# Designing a minibinder for an N-acetyltransferase domain-containing protein

The target is an N-acetyltransferase domain-containing protein from Eubacteriales.

Target sequence: MELIRLYKSDFGALYKIMEESFPKDEIRAYSDQAALFDRSEFFAYGVKDESGKLKAFITFWHLNGFTFGEHFAVDPNERGAGLGAKILAEVLKTDGRRFCLEVELPETETAKRRIGFYERMGFTLNDFEYCQPPLGKDRKAVALKIMSTGGKLTQAEFEKVKAEIYKNVYGVL

Starting binder sequence: SREEEFRALAAEFLQIIQDAQAALRPIEFDVEHLLRAGPSAENWRNLVLAMESFERQAERHGRRNRELRRRVRAAA

Predicted structure:
């Protein structure tokens, strides 16, 4: 299966996987997520099977000086085949810049396993206080941590990364 | 100082250039896929979408450049 660009016409299939893969507070409402496809800094890629069914996707943002991965999910029926690692490796290779992402705190086995996966892919866990702001009126803030390629962020780098994400991804200053 | 201001503004321009270069890599990736996949009704549409993506990136980074250029002229 080859990694391909996803467009707004793919959004319904993408959002179905997103709803199945993330807590409600970590995703936007349908129309708000769909509107991201109109943003020039937002990108969505995925893998489809031979019938054209979406099996996995990754969304990311080109921000000032770095790339921010927002949502990354593999259809549960495709897990265990190494598809996630293959997708992320290709995105990192094509992108060529420092890549940052949010992860849940390492308080559950699932969260620890995801951190371990990203570490094997070249990410480092940063120990700065961070949260995802509420994504809408009926969404709560989510305590998270930033992981980054290219090593740990300095305090100054973290402040820049957080400010860019808050401003451009979440619309918060 | 004026030297610190010059270096900071020049570094901002360099960052715009680097960001623009990074923004083009996914478009190149998309077009390379389309070249391998060949023509279909879907792939003709996707080629147009890749061209539109290129236009949006040019507009985005052009705006950043024009704003920075105004600041550079004001500092000079």
């Amino acid at each position: 299966m080859e990694l391909i660009r996803l467009y707004k016409s793919d959004f319904g299939a993408l959002y179905k996987i997103m709803e199945e893969s993330f807590p409600k507070d970590e995703i936007r409402a349908y129309s708000d997520q769909a509107a991201l496809f109109d943003r020039s800094e937002f990108f969505a890629y995925g893998v489809k099977d031979e019938s054209g069914k979406l099996k996995a996707f990754i969304t990311f943002w080109h921000l000032n000086g770095f790339t921010f991965g927002e949502h990354f999910a593999v259809d549960p029926n495709e897990r265990g085949a190494g598809l996630g690692a293959k997708i992320l490796a290709e995105v990192l290779k094509t992108d060529g810049r420092r890549f940052c992402l949010e992860v849940e705190l390492p308080e559950t086995e699932t969260a620890k396993r995801r951190i371990g996966f990203y570490e094997r892919m070249g990410f480092t866990l940063n120990d700065f206080e961070y949260c995802q702001p509420p994504l809408g009126k009926d969404r709560k803030a989510v305590a998270l941590k930033i992981m980054s390629t290219g090593g740990k962020l300095t305090q100054a780098e973290f402040e820049k990364v957080k400010a860019e994400i808050y401003k451009n991804v979440y619309g918060v200053l | 100082s004026r030297e610190e201001e010059f270096r900071a503004l020049a570094a901002e321009f360099l960052q715009i250039i680097q960001d623009a270069q990074a923004a083009l890599r996914p478009i190149e990736f998309d077009v390379e896929h389309l070249l391998r996949a060949g023509p279909s009704a879907e792939n003709w549409r996707n080629l147009v979408l890749a061209m539109e993506s290129f236009e949006r990136q040019a507009e985005r980074h052009g705006r950043r450049n024009r704003e920075l250029r105004r600041r550079v002229r004001a500092a000079a």

Every effect on binding described here comes from a computed assessment of the interface, and the structures are likewise predicted, not measured.

## Along the two binder helices

Variant 1. Binder A23 lightly touches target F43 and H62, while binder R25 rests against target T94 and hydrogen-bonds to the backbone of D95. What happens with A23D and R25L together?

Prediction: The variant scores far below the starting sequence, which remains the working design. No reliable bound pose emerges. A carboxylate beside an aromatic patch and the loss of a hydrogen-bond donor are both plausible causes.

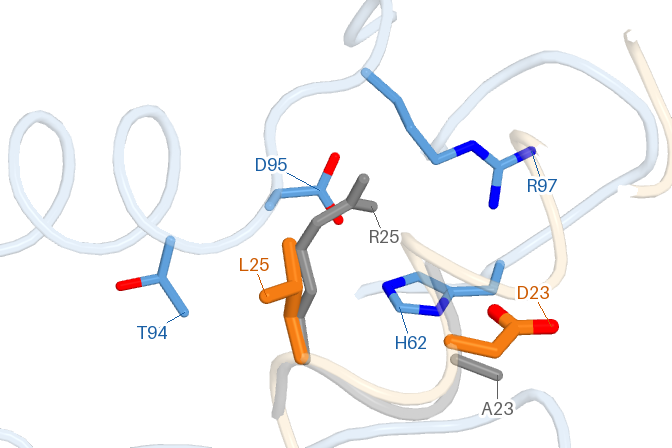
A23D and R25L near target H62, T94, D95 and R97, with old side chains gray, new ones orange and target residues blue. Only one of the repeated predictions is pictured each time, with dashes for its possible hydrogen bonds; a bond that most other predictions lack is treated as absent in the text.

Variant 2. Binder L49 lies against target Y7, and its neighbor A50 has no lasting contact with the target. How do L49D and A50L fare?

Prediction: This pair scores far below the working design, and the binder cannot be placed with confidence. Aspartate is probably a poor partner for the tyrosine ring, though the added bulk at position 50 may also matter.

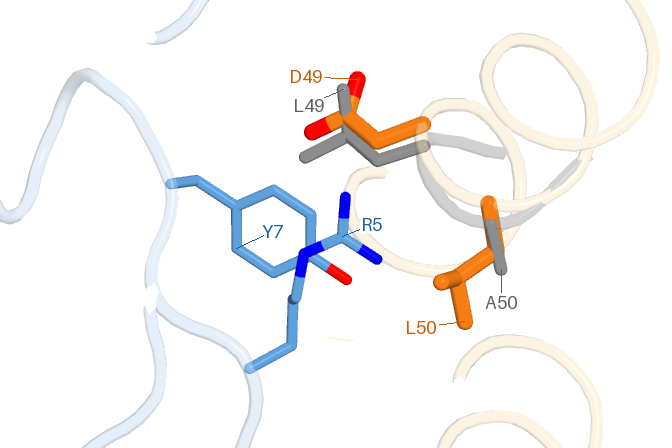
L49D and A50L beside target R5 and Y7.

Variant 3. Binder D30 nestles against target R5 and Y45, forming a salt bridge with the first and a hydrogen bond with the second. What follows from D30E combined with A50E?

Prediction: It scores far below the working design, with no dependable model of the complex. Glutamate keeps the charge at position 30 but adds a carbon, which may misalign both polar contacts. The new charge at position 50 could equally be responsible.

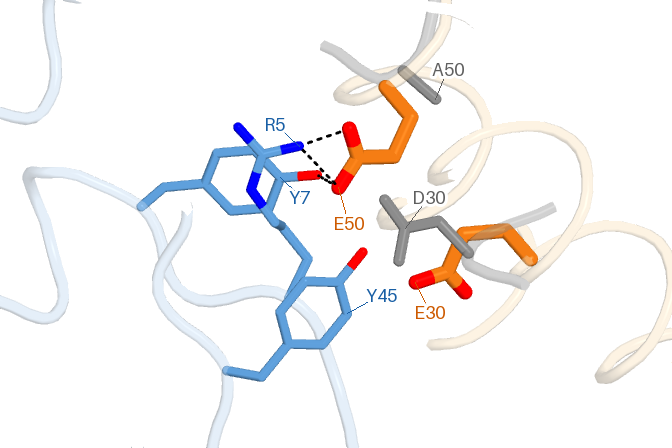
D30E and A50E with target R5, Y7 and Y45.

Variant 4. Binder F29 sits among target L3, Y45, E90 and T94, and binder L49 meets target Y7. What is the effect of F29V with L49I?

Prediction: The result scores far below the working design, and its pose is uncertain. Both replacements remain hydrophobic, but they branch close to the backbone, which may alter packing and weaken the helices.

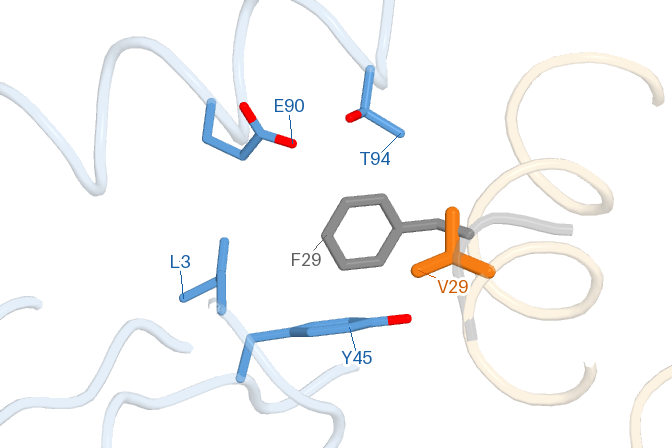
F29V among target L3, Y45, E90 and T94.

Variant 5. Binder A50 makes no consistent contact with the target. What does A50V do alone?

Prediction: It scores above the working design and is carried forward. V50 just reaches target Y7, and binder S53 gains a hydrogen bond to target R5. A somewhat larger nonpolar side chain may help the second helix settle against this surface.

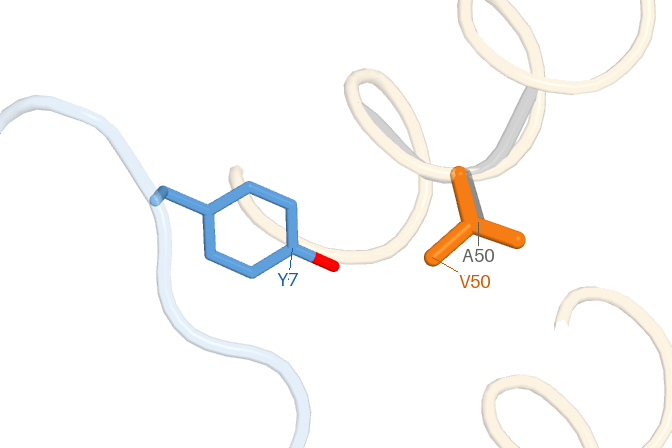
A50V next to target Y7.

## Around target Y45 and Y7

Variant 6. Binder D30 links target R5 and Y45, while binder H33 touches target E2 and I4 and hydrogen-bonds to E2. How does the design respond to D30W and H33N?

Prediction: It scores far below the working design and yields no trustworthy pose. Tryptophan cannot form the salt bridge and may crowd the site, while the shorter asparagine may miss the histidine's partners.

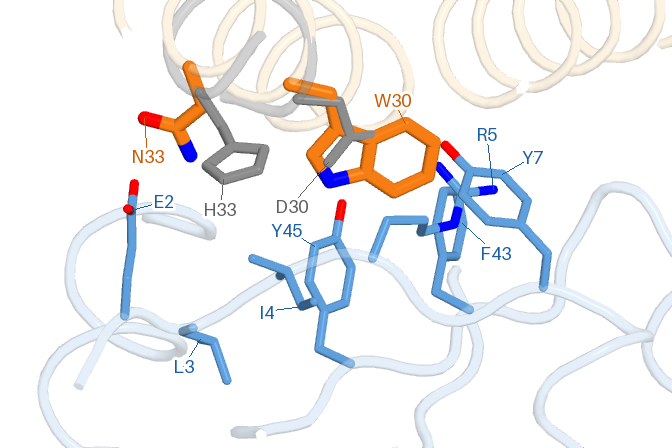
D30W and H33N, laid onto the earlier design's pose, near target E2, I4, R5 and Y45.

Variant 7. Binder N46 and L49 both lean on target Y7. Where do N46M and L49V leave the design?

Prediction: Together they score far below the working design, leaving the binding arrangement unresolved. Valine may cover the ring less well than leucine, but its effect cannot be separated from that of methionine.

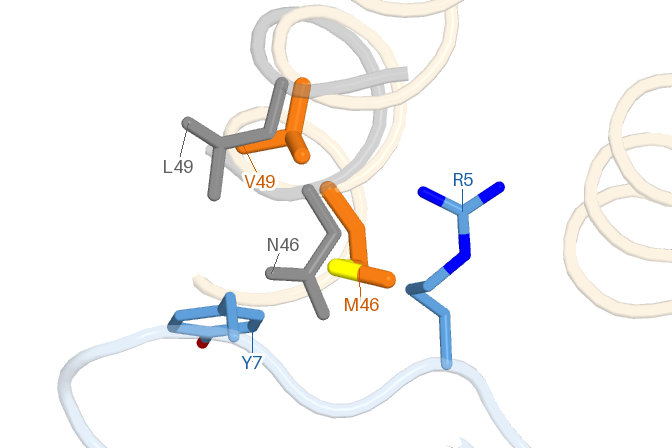
N46M and L49V beside target R5 and Y7.

Variant 8. The ring of binder F29 contacts target L3, Y45, E90 and T94. What comes of F29K?

Prediction: The variant scores about level with the working design, which keeps F29. Lysine gives up target L3 and Y45, stays against T94 and forms a salt bridge with E90. The charge pairing seems to offset the lost packing.

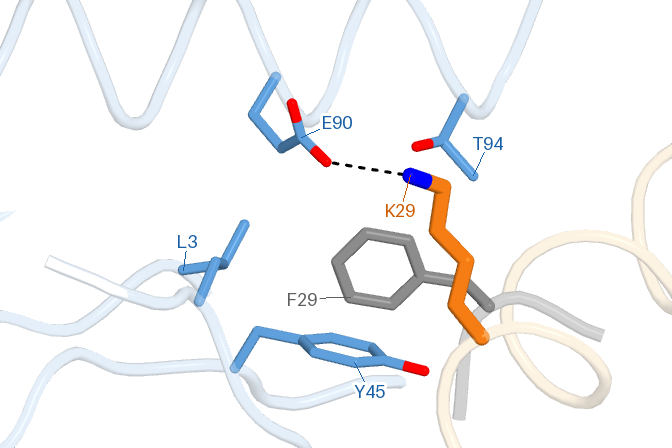
F29K among target L3, Y45, E90 and T94.

Variant 9. Binder Q15 grazes target G65, and binder D30 engages target R5 and Y45. What do Q15L and D30E do together?

Prediction: They score far below the working design, with no convincing pose. Both variants containing D30E fare this way, suggesting that aspartate's length matters, although neither tests that replacement alone.

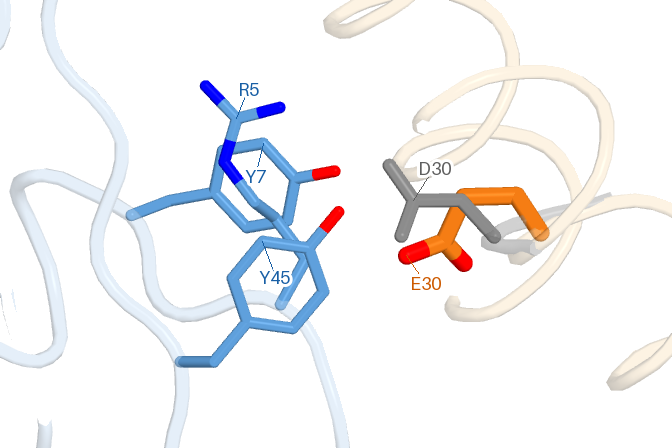
D30E with target R5, Y7 and Y45.

## The second helix and the target's S40 loop

Variant 10. Binder L49 rests on target Y7, and binder R56 brushes target S40. How do L49K and R56Q compare?

Prediction: The pair scores far below the working design, and the complex cannot be modelled reliably. Lysine may be a poor substitute for leucine's nonpolar surface, though R56Q may contribute too.

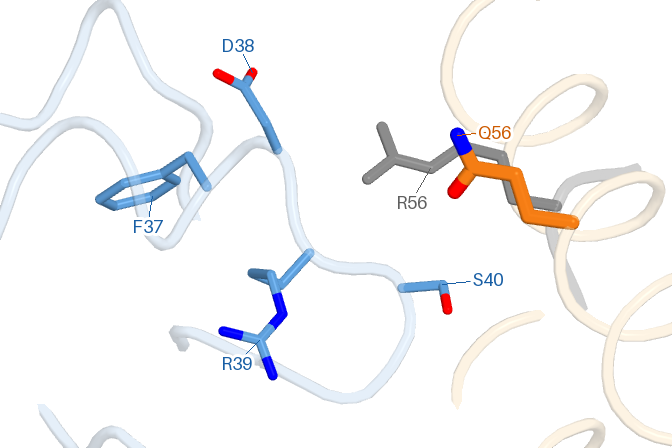
R56Q near target F37, D38, R39 and S40.

Variant 11. Binder Q57 hydrogen-bonds to the backbone of target S40, and binder R64 makes glancing contact with target N64. What results from Q57L and R64N?

Prediction: This variant scores below the working design. L57 only skims target S40, and the new asparagine finds no steady partner. Binder R60 moves its hydrogen bond from target H62 to S40, binder D19 gains one to target N64, and binder R25 loses its packing against target T94. Leucine's inability to replace glutamine's hydrogen bond is one possible cause of the decline.

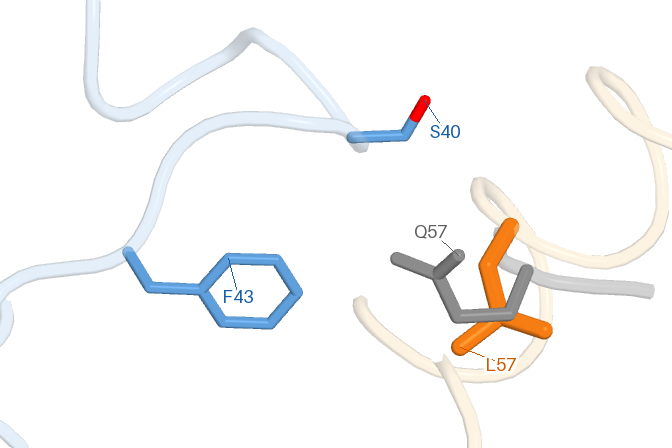
Q57L beside target S40 and F43.

## The target's N-terminal segment and aromatic patch

Variant 12. Binder H33 lies against target E2 and I4, with a hydrogen bond to E2. What does H33R change?

Prediction: It scores far below the working design. Arginine still touches both residues and forms a salt bridge with target E2, while binder F29 loses contact with target L3 and Y45. F29K sheds those same contacts without a clear penalty, so the contacts do not readily explain this large drop.

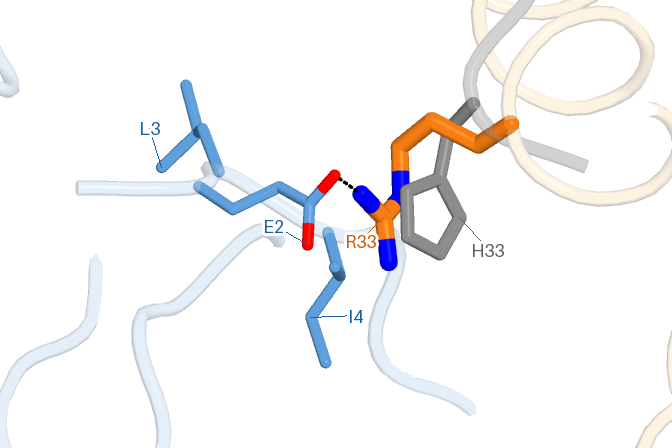
H33R with target E2, L3 and I4.

Variant 13. Binder L49 presses against target Y7. What happens when L49G removes the side chain?

Prediction: The replacement scores below the working design. Glycine hardly reaches target Y7, although binder N46 gains a backbone hydrogen bond to that residue. Lost nonpolar packing and a more flexible helix are the likely costs.

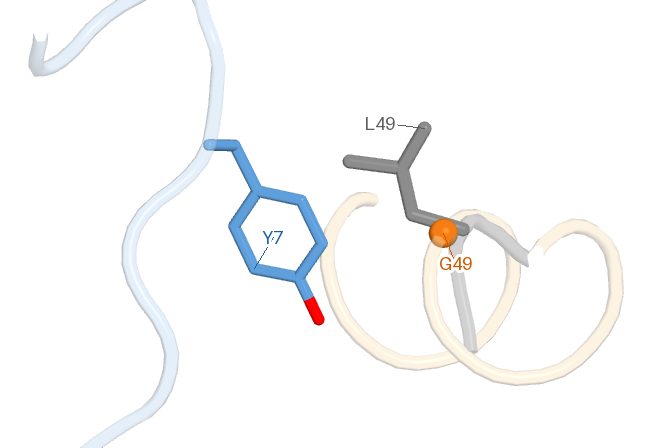
L49G next to target Y7.

Variant 14. Binder P26 sits against target F43, Y45 and H62, with a backbone hydrogen bond to Y45. Binder F29 contacts target L3, Y45, E90 and T94. How do P26F and F29R fare?

Prediction: This variant scores far above the working design, and both replacements are carried forward. F26 loses the hydrogen bond but keeps proline's packing partners and adds target F60, T94 and D95. R29 forms a salt bridge with target E90 and hydrogen-bonds to the backbone of target L3.

Elsewhere, binder Q15 and V50 settle against target G65 and Y7, respectively, and binder R25 gains a hydrogen bond to the backbone of target T94. Binder D19 loses its packing with target N64, and binder S53 its hydrogen bond to target R5. Phenylalanine plausibly fills the aromatic patch more fully, and removing proline may regularize the helix, but neither replacement is tested alone.

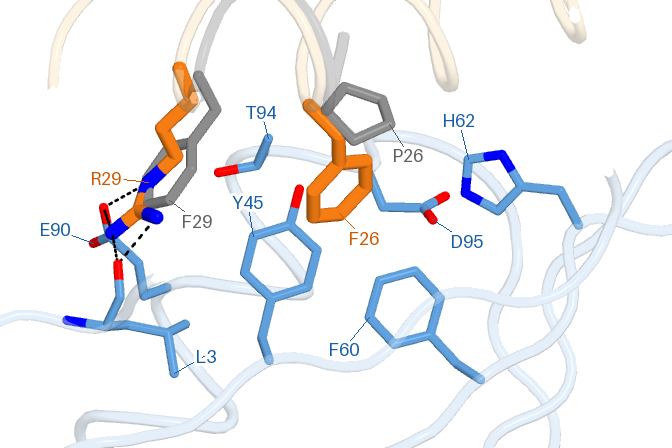
P26F and F29R among target L3, Y45, F60, H62, E90, T94 and D95.

Variant 15. Binder R29 pairs with target E90 and hydrogen-bonds to the backbone of target L3. What is the effect of R29Q?

Prediction: It scores about the same as the working design, so R29 stays. Glutamine trades those contacts for a hydrogen bond to target T94. The salt bridge therefore appears dispensable, which points indirectly to F26 as the larger source of the preceding gain.

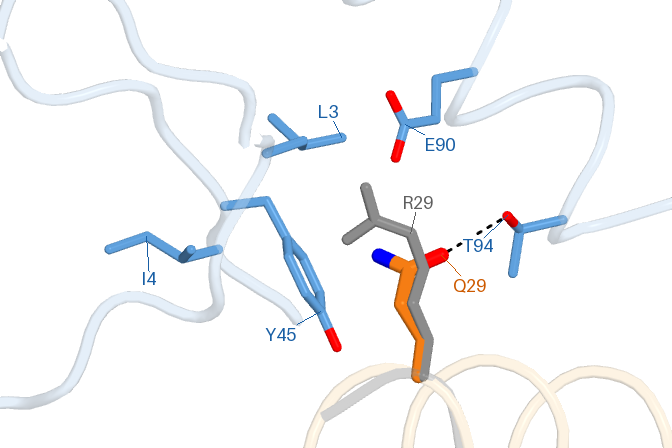
R29Q near target L3, I4, Y45, E90 and T94.

## The whole interface

The best design overall is variant 14, carrying P26F, F29R and A50V. It scores far above the starting binder, and its interface is predicted with confidence.

Final binder sequence: SREEEFRALAAEFLQIIQDAQAALRFIERDVEHLLRAGPSAENWRNLVLVMESFERQAERHGRRNRELRRRVRAAA

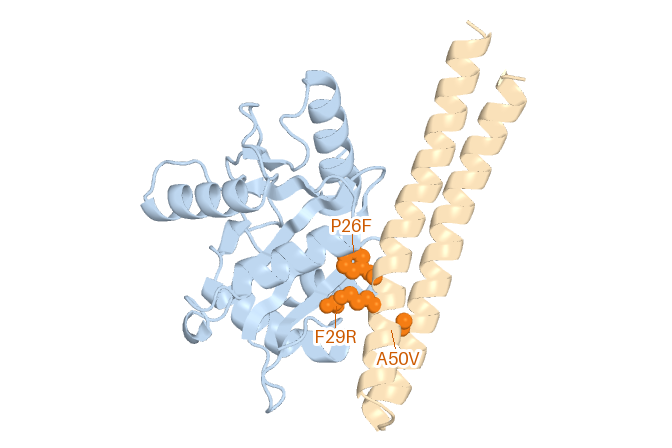
The final complex, with the target pale blue, the binder pale orange and side chains that differ from the start as orange spheres.

On the binder's first helix, the predictions favor phenylalanine at position 26, against target F43, Y45, F60 and H62. Position 29 is more permissive: lysine roughly matches phenylalanine alongside P26, and glutamine roughly matches arginine alongside F26. They also favor keeping binder H33 by target E2 and I4 and, on the evidence of paired replacements, the short acidic D30 by target R5 and Y45. The modelled interface includes salt bridges from binder D19 to target R97 and from binder R36 to target E2, along with hydrogen bonds from binder R25 to the target backbone.

On the second helix, the predictions favor nonpolar L49 and V50 against target Y7, with polar binder residues Q57 and R60 reaching the backbone of target S40 and H62.

They argue against arginine at binder position 33 and glycine at 49. Less directly, since these replacements come in pairs, they discourage lengthening D30, placing charged or beta-branched residues at 49, and exchanging the hydrogen-bonding side chains at 25 and 57 for leucine.